The target is a KEOPS complex subunit from Methanosphaera, or possibly one domain of it: MNVKTRMVFTYKSKQLAEIAYNSLYPDNENHIESFVEDNRLTCIIENENIGSVLNTIEDLIQCEKVIEVTSEII

The starting antibody Fv, numbered sequentially along each chain: VH: EVQLQQSGAELVRPGALVKLSCKASGFNILLTLIHWVKQRPEQGLEWIGWIIGLIDKEIYDPRFRGKASITADTSSNTAYLQLSSLTSEDAAVYYCATYYDEDDEYYDYWGQGTTLTVSA VL: DIQMTQSPSSLFASLGGKVTITCKASQDIRNRLAWFQHKPGKGPRLLIHYASKLAPGIPSRFSGSGSGRDYSFSISNLEPEDIATYYCLQQVRRYTFGGGTKLEIK

Here is the predicted structure of the unmutated complex.
Amino acid sequence: MNVKTRMVFTYKSKQLAEIAYNSLYPDNENHIESFVEDNRLTCIIENENIGSVLNTIEDLIQCEKVIEVTSEII
Amino acid sequence: EVQLQQSGAELVRPGALVKLSCKASGFNILLTLIHWVKQRPEQGLEWIGWIIGLIDKEIYDPRFRGKASITADTSSNTAYLQLSSLTSEDAAVYYCATYYDEDDEYYDYWGQGTTLTVSA
Amino acid sequence: DIQMTQSPSSLFASLGGKVTITCKASQDIRNRLAWFQHKPGKGPRLLIHYASKLAPGIPSRFSGSGSGRDYSFSISNLEPEDIATYYCLQQVRRYTFGGGTKLEIK
Repeated sequence: MNVKTRMVFTYKSKQLAEIAYNSLYPDNENHIESFVEDNRLTCIIENENIGSVLNTIEDLIQCEKVIEVTSEII
Repeated sequence: EVQLQQSGAELVRPGALVKLSCKASGFNILLTLIHWVKQRPEQGLEWIGWIIGLIDKEIYDPRFRGKASITADTSSNTAYLQLSSLTSEDAAVYYCATYYDEDDEYYDYWGQGTTLTVSA
Repeated sequence: DIQMTQSPSSLFASLGGKVTITCKASQDIRNRLAWFQHKPGKGPRLLIHYASKLAPGIPSRFSGSGSGRDYSFSISNLEPEDIATYYCLQQVRRYTFGGGTKLEIK
């Protein structure tokens, strides 16, 4: 069984979406496909192990929360 | 207007450590990625790594792990490249750079480069 | 990691002529590819981004194309100032430069 999840993150600028794109890729690229369209980052996670998908989702949400909070302060 | 100003040439001994600087003006270093690039005539351009200032996250090419350390100081709007255990292979010109994507326009900004010489 | 194979490593060409340089990636890089010009004593200069889009202020005699793993870069109507080394750069992850192409014009 393959589990496939699609997540969309929206930022206030394309520059921030590109920063977010670059912040996610270095460690888990084999199971994540992502792309930027304007100010939106789409992440597609696919794995046969649902536990692995859930862990990846949690890591992504934590990373994107940091980017969102920090960028609002500036 | 937008500028990356790098520190001056360095002459160092093998085994030493050096810290190169890259000061940004005209933009906030936190809102971009600062890249470091090594240039040697025979080996061309090599990407070393970047720092994402917003989240204080560094990413390195595997060939530079243990050799390079990239940091940023937001109060001075400056990024740094530290190179350790220097050898003749580290003698090169080092560039800092940033890329900026705004409203379907893509800009690049590069420092002037810093020459590092390693002599016994 | 993504490897970039750039060809050829050097070129001779005539003024007013055309040259083409290729880069092949070890995997699909989804058009996240840039082309740079590098001259001695200066920092690299962006020519093409996202495989085919001209950077601001770059003449249309520079062009890029390709998709997937296979990308091409061309310079038409060669001028003396085009003497330089040219590099592709993949920008999908952990950026990787191609090996470079040294262009000489006679």

Every structure described here, and every gain, loss or lack of change in binding, is a computational estimate rather than a measurement.

Problem. Heavy-chain D101 forms a salt bridge with target K14 and a backbone hydrogen bond to target Q15, and lies near target E18. What happens to affinity when D101Y is introduced?

Solution. Predicted affinity rises, and this variant becomes the best design so far. The tyrosine keeps the backbone bond and rests against target K14 and E18. Removing a negative charge beside the glutamate and adding a broad ring probably outweighs the lost salt bridge.

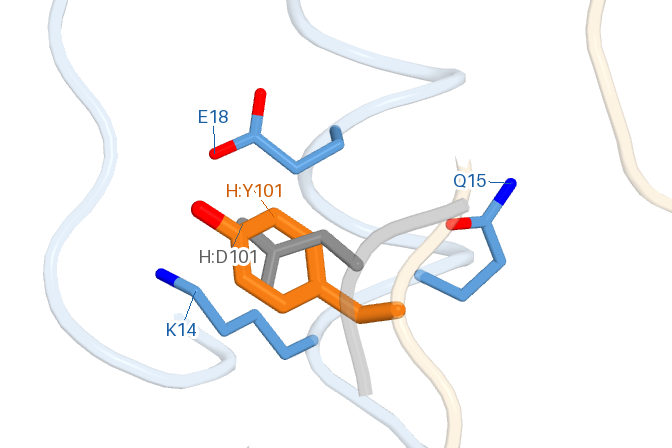
Heavy-chain D101Y, with the old side chain in gray, the new one in orange, and target K14, Q15 and E18 in blue. The close-ups each come from a single predicted structure, whose polar contacts are dashed; only those that persist from model to model count as bonds in the text.

Problem. Heavy-chain I52 contacts target N22 and S23, while heavy-chain E58 has no stable partner. Light-chain V92 grazes target Y21, and light-chain R93 lies against target Y25. Would heavy-chain I52W and E58M with light-chain V92I and R93M be worth keeping?

Solution. No, predicted binding declines. The tryptophan reaches target I19, S23 and I67, light-chain M93 only brushes target Y25, and the other two positions contribute little, as before. Crowding by the large ring or looser packing on Y25 could be responsible.

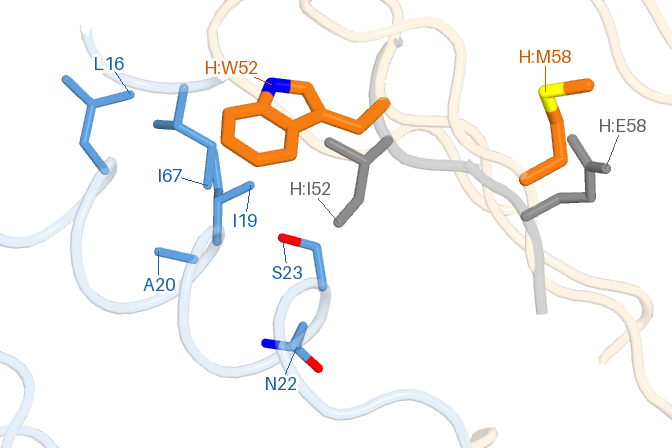
Heavy-chain I52W and E58M, shown with target I19, N22, S23 and I67.

Problem. Heavy-chain L31 touches target I74 and bonds through its backbone to target Q15, and heavy-chain W50 sits against target N22. How does a variant with L31I and W50L compare with the best design so far?

Solution. It is roughly level in predicted binding and is not kept. The isoleucine preserves both contacts. Heavy-chain L50 loses touch with target N22, but light-chain Y95 gains a hydrogen bond to that residue, which may compensate.

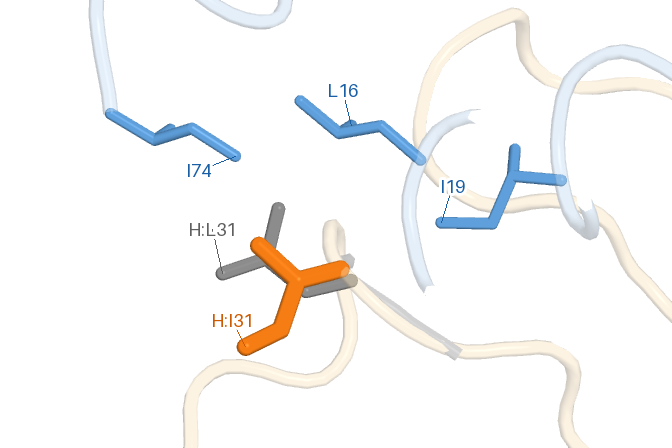
Heavy-chain L31I beside target L16, I19 and I74.

Problem. Heavy-chain L30 and L31 contact target I74, and heavy-chain Y101 covers target K14 and E18. Light-chain R30 forms a salt bridge with target E33 and bonds to the backbone of target S34. Do heavy-chain L30P, L31I and Y101L with light-chain R30G improve complementarity?

Solution. No, modelled binding worsens sharply. Heavy-chain P30 and L101 retain their positions' contacts, but heavy-chain I31 leaves target I74 and light-chain G30 holds nothing steadily. The lost arginine is a plausible cause, though proline and glycine can also change how loops fold.

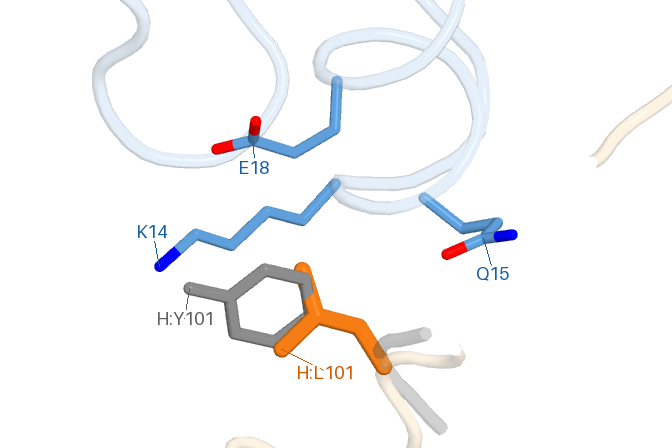
Heavy-chain Y101L beside target K14, Q15 and E18.

Problem. Heavy-chain I52, in CDR-H2, meets the helical target residues N22 and S23. What happens to affinity with I52L alone?

Solution. Predicted affinity holds steady, and the mutation is set aside. The leucine contacts target I19 instead, apparently trading one patch of packing for another of similar value.

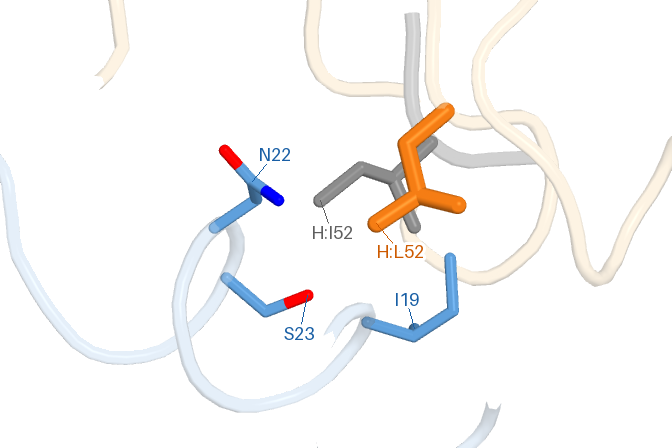
Heavy-chain I52L beside target I19, N22 and S23.

Problem. Heavy-chain L31 touches target I74, heavy-chain Y101 touches target K14 and E18, and both backbones bond to target Q15. Would L31V and Y101V together be worth adopting?

Solution. No, binding is expected to decline. Heavy-chain V31 keeps its contacts, whereas heavy-chain V101 lies against target K14 and Q15 and no longer reaches E18. Valine may be too short to cover the surface that tyrosine spans.

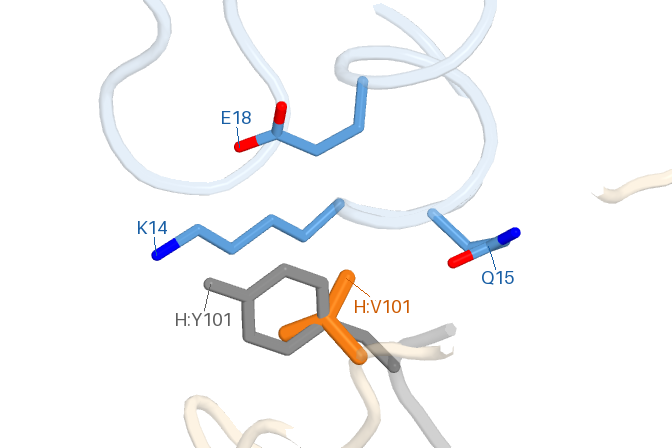
Heavy-chain Y101V beside target K14, Q15 and E18.

Problem. Heavy-chain L31, in CDR-H1, contacts target Q15 and I74. How does L31V by itself stack up against the best design so far?

Solution. The two are about level in computed binding, so leucine stays. Valine maintains both contacts. This points to heavy-chain Y101V as the likely source of the previous variant's decline.

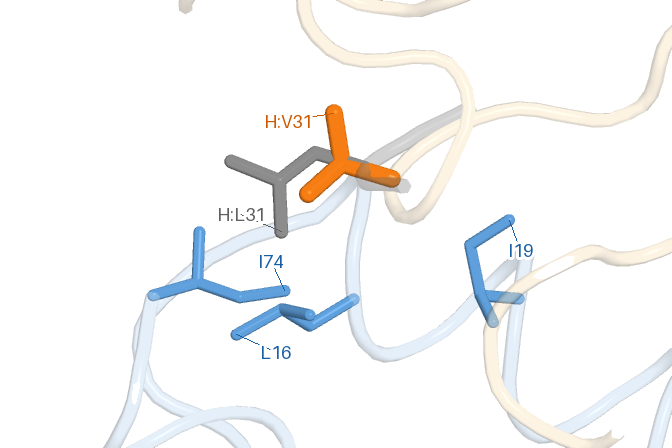
Heavy-chain L31V beside target L16, I19 and I74.

Problem. Heavy-chain L30 touches target I74, and heavy-chain I59 touches target Y25 and P26. Light-chain R30 and R32 form salt bridges with target E33 and E18, respectively. Do heavy-chain L30F and I59Q with light-chain R30H and R32G improve the fit?

Solution. No, predicted binding is far worse. The antibody cannot be placed reliably on the target, so its new contacts are unknown. Removing both CDR-L1 arginines from their acidic partners is a reasonable suspect, but the heavy-chain mutations may contribute.

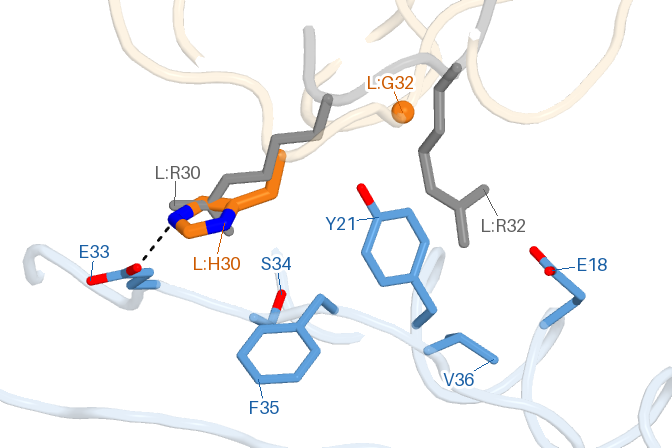
Light-chain R30H and R32G, shown with target E18, Y21, E33 and S34.

Problem. Heavy-chain L54 lies against target I67, T70, S71 and I74, while light-chain R94 just grazes target P26. What happens to affinity with heavy-chain L54A and light-chain R94L?

Solution. Predicted affinity rises, and both mutations are carried forward. The alanine touches only target T70, but heavy-chain L30, L31 and I55 gain contacts with target T70, S71 and V66, respectively. Light-chain L94 settles against target Y25. The smaller alanine may let its neighbors approach the helix, and leucine suits an aromatic partner, but neither mutation can be credited alone.

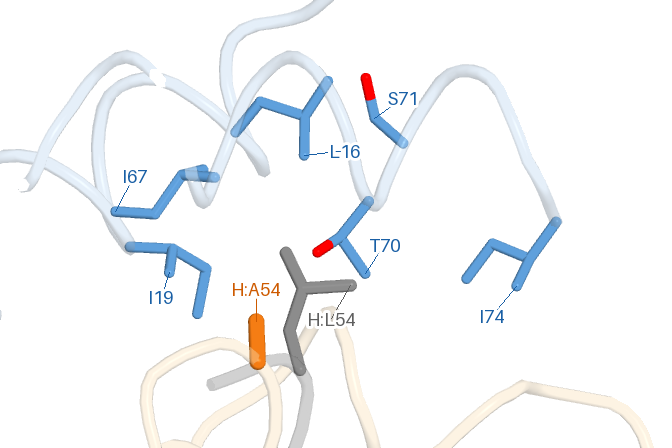
Heavy-chain L54A beside target I67, T70, S71 and I74.

Problem. Light-chain R32 pairs with target E18 and lies against target Y21, and light-chain Y95 lightly touches target N22. Would R32I and Y95L be worth keeping?

Solution. No, predicted binding declines steeply, and no trustworthy arrangement of the complex emerges. Isoleucine cannot replace the salt bridge. This variant shares the loss of light-chain R32 with an earlier steep decline, which suggests that the arginine matters without clearing Y95L.

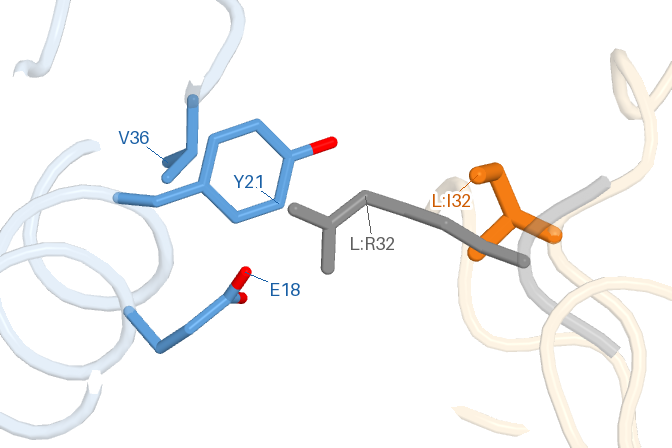
Light-chain R32I, overlaid on the earlier design's pose, with target E18, Y21 and V36.

Problem. Heavy-chain K57 donates hydrogen bonds to the target backbone at S23 and Y25, and heavy-chain Y100 rests on target Q15. How does the variant with K57L and Y100S compare with the best design so far?

Solution. It falls far behind in predicted binding, with a placement too uncertain to show contacts. Leucine cannot make the lysine's hydrogen bonds, and serine offers much less surface than tyrosine. Either loss could matter.

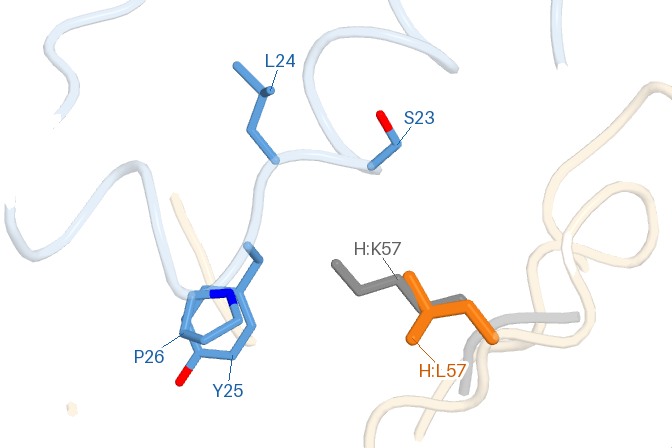
Heavy-chain K57L, overlaid on the earlier design's pose, with target S23, L24, Y25 and P26.

Problem. Heavy-chain I52 now contacts target I19, N22 and S23, and heavy-chain Y100 still meets target Q15. Do I52L and Y100L improve complementarity?

Solution. No, modelled binding is essentially unchanged, and neither is kept. Heavy-chain L52 touches target I19 and S23, while heavy-chain L100 only skims target Q15. The ring at position 100 seems dispensable, which shifts suspicion for the previous decline toward heavy-chain K57L, although serine may be less well tolerated than leucine.

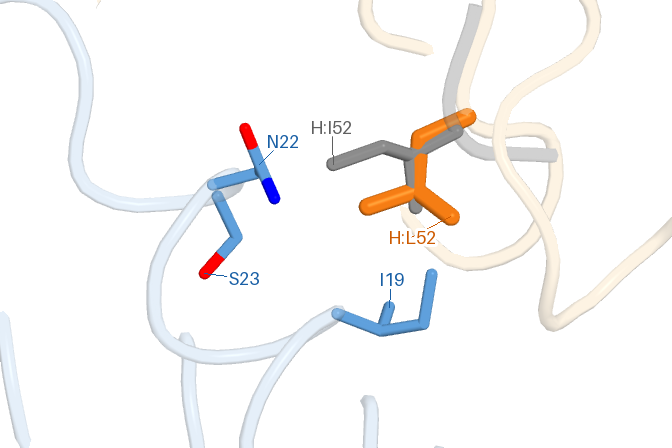
Heavy-chain I52L, shown with target I19, N22 and S23.

Problem. With heavy-chain I52 against target I19, N22 and S23, what happens to affinity when I52L alone enters the best design so far?

Solution. Computed affinity again holds steady, and isoleucine remains. The leucine retains target I19 and S23. Elsewhere, heavy-chain K57 gains a salt bridge with target D27 and heavy-chain L31 loses its backbone bond to target Q15, changes that may roughly cancel.

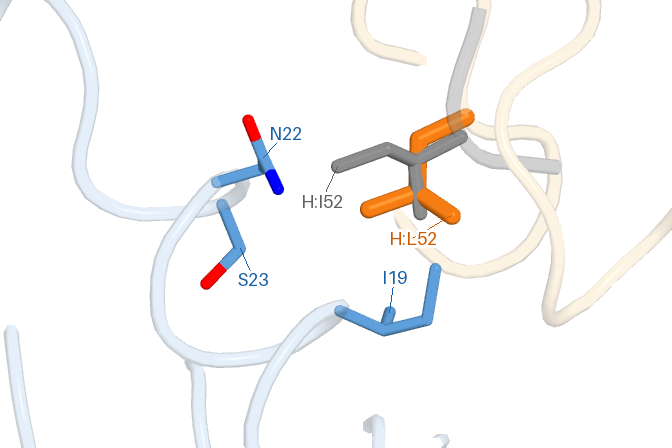
Heavy-chain I52L near target I19, N22 and S23.

Problem. Heavy-chain Y100 contacts target Q15, and light-chain L94 contacts target Y25. Would heavy-chain Y100K with light-chain L94M be worth adopting?

Solution. Not especially; predicted binding barely changes, and the pair is left out. The lysine makes only glancing contact with target Q15, while methionine takes over the packing against target Y25. Either flexible nonpolar side chain appears to suit that ring.

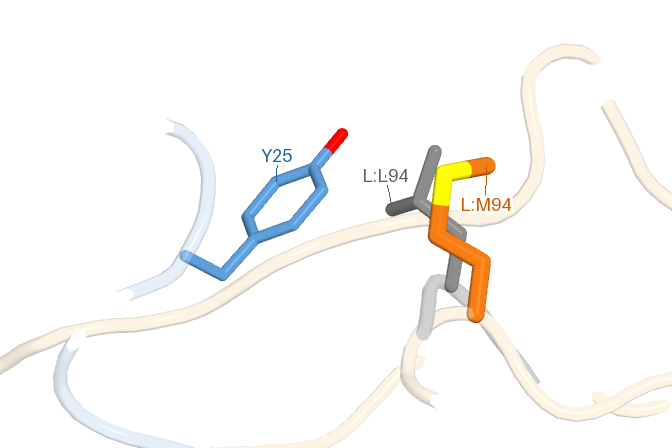
Light-chain L94M beside target Y25.

Problem. Heavy-chain I52 touches target I19, N22 and S23, and heavy-chain I55 touches target S23 and V66. Light-chain V92 grazes target Y21, while light-chain R93 lies on target Y25 and forms a salt bridge with target E29. How do heavy-chain I52L and I55L with light-chain V92H and R93G stack up against the best design so far?

Solution. They come out ahead in predicted binding, and all four are carried forward. Heavy-chain L52 and L55 contact target I19 and V66, respectively. Light-chain H92 forms a hydrogen bond to target Y21, while light-chain G93 makes only faint contacts. Light-chain Y95 also gains a hydrogen bond to target N22, and light-chain R30 a salt bridge with target E33. These polar contacts may explain the gain. Since I52L alone is neutral, the other mutations probably matter, but their shares are unresolved.

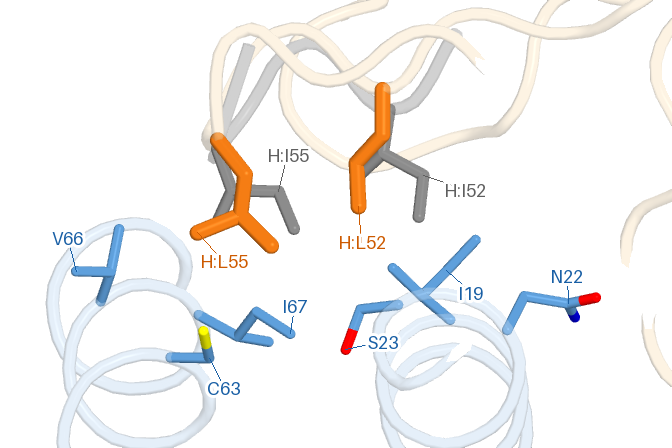
Heavy-chain I55L and I52L, shown with target I19, N22, S23 and V66.

Problem. Heavy-chain A54 sits against target T70, and heavy-chain Y99 brushes target Q15. Do A54V and Y99P improve the fit at the interface?

Solution. No, binding is predicted to worsen. Valine adds contact with target I67 and proline still brushes target Q15, but heavy-chain L30, L31 and L33 lose target T70, I67 and I19, respectively. The bulkier valine may hold CDR-H1 away, or proline may distort CDR-H3.

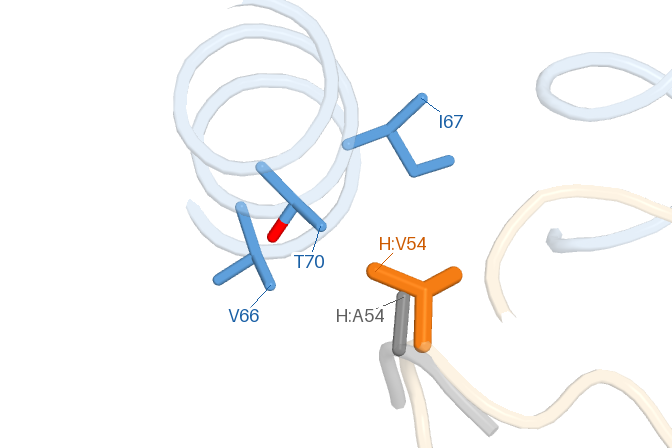
Heavy-chain A54V beside target V66, I67 and T70.

Problem. Light-chain G93 lightly touches target Y21, N22 and Y25. What happens to affinity when G93Q is introduced?

Solution. Predicted affinity stays about the same, so glycine is retained. Glutamine lies against target Y25 and E29 and bonds to the backbone of target N28. The contacts do not explain why these additions bring no gain.

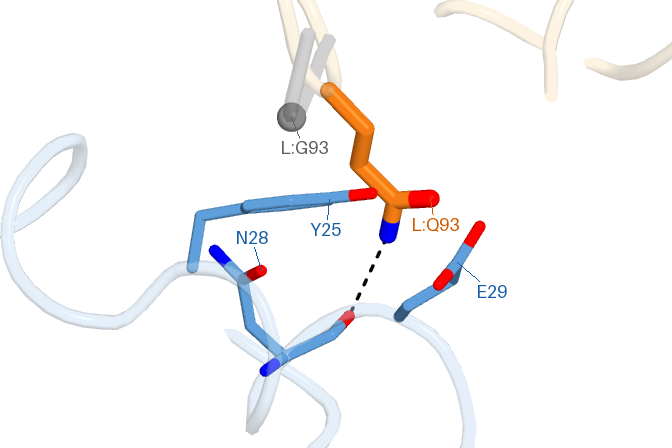
Light-chain G93Q beside target Y25, N28 and E29.

Problem. Heavy-chain L30 touches target T70, heavy-chain L31 nestles among target L16, I67, T70, S71 and I74, and heavy-chain D103 has no stable partner. Light-chain R30 pairs with target E33. Would heavy-chain L30Q, L31Q and D103Q with light-chain R30N be worth keeping?

Solution. No, modelled binding declines. Heavy-chain Q31 forms hydrogen bonds with target Q15 and T70 but keeps only target I74 as a packing partner. Heavy-chain Q30 and Q103 merely graze the target, and light-chain N30 loses the salt bridge. Polar groups on a largely nonpolar patch and the missing charge pair are both plausible costs.

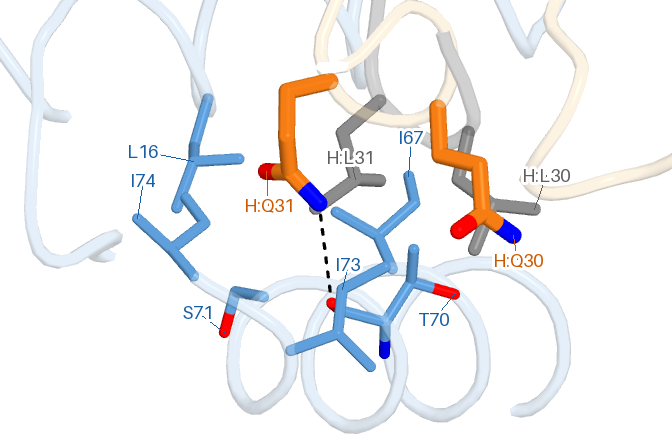
Heavy-chain L31Q and L30Q, shown with target L16, I67, T70, S71 and I74.

The best design overall carries heavy-chain I52L, L54A, I55L and D101Y with light-chain V92H, R93G and R94L. Its predicted binding is far better than that of the starting design, although confidence in the modelled interface is only moderate.

Its sequence: VH: EVQLQQSGAELVRPGALVKLSCKASGFNILLTLIHWVKQRPEQGLEWIGWILGALDKEIYDPRFRGKASITADTSSNTAYLQLSSLTSEDAAVYYCATYYYEDDEYYDYWGQGTTLTVSA VL: DIQMTQSPSSLFASLGGKVTITCKASQDIRNRLAWFQHKPGKGPRLLIHYASKLAPGIPSRFSGSGSGRDYSFSISNLEPEDIATYYCLQQHGLYTFGGGTKLEIK

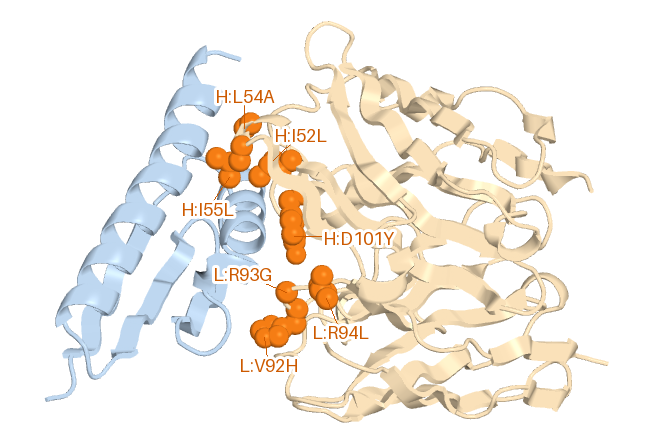
The whole final complex, with the target in pale blue, the binder in pale orange, and side chains that differ from the start as orange spheres.

Against the target patch formed by L16, I19, V66, I67, T70 and I74, the predictions favor medium-sized nonpolar side chains at heavy-chain 30, 31, 33, 52 and 55, with a small residue at heavy-chain 54. Beside target K14 and E18, they favor tyrosine at heavy-chain 101 over aspartate and probably valine. D101Y is the only gain traced to a single mutation.

Around that core, the predictions favor light-chain R30 and R32 facing target E33 and E18, and heavy-chain K57 bonding to the target backbone. They also favor hydrogen-bonding rings at light-chain 92 and 95 for target Y21 and N22, and leucine or methionine at light-chain 94 for target Y25. Heavy-chain 100 and light-chain 93 accept more varied chemistry.

The changes to avoid are removing those arginines or that lysine, putting tryptophan at heavy-chain 52, making heavy-chain 30 and 31 polar, and introducing proline at heavy-chain 30 or 99. Each accompanies weaker predicted binding, though always alongside other mutations, so these warnings remain inferences.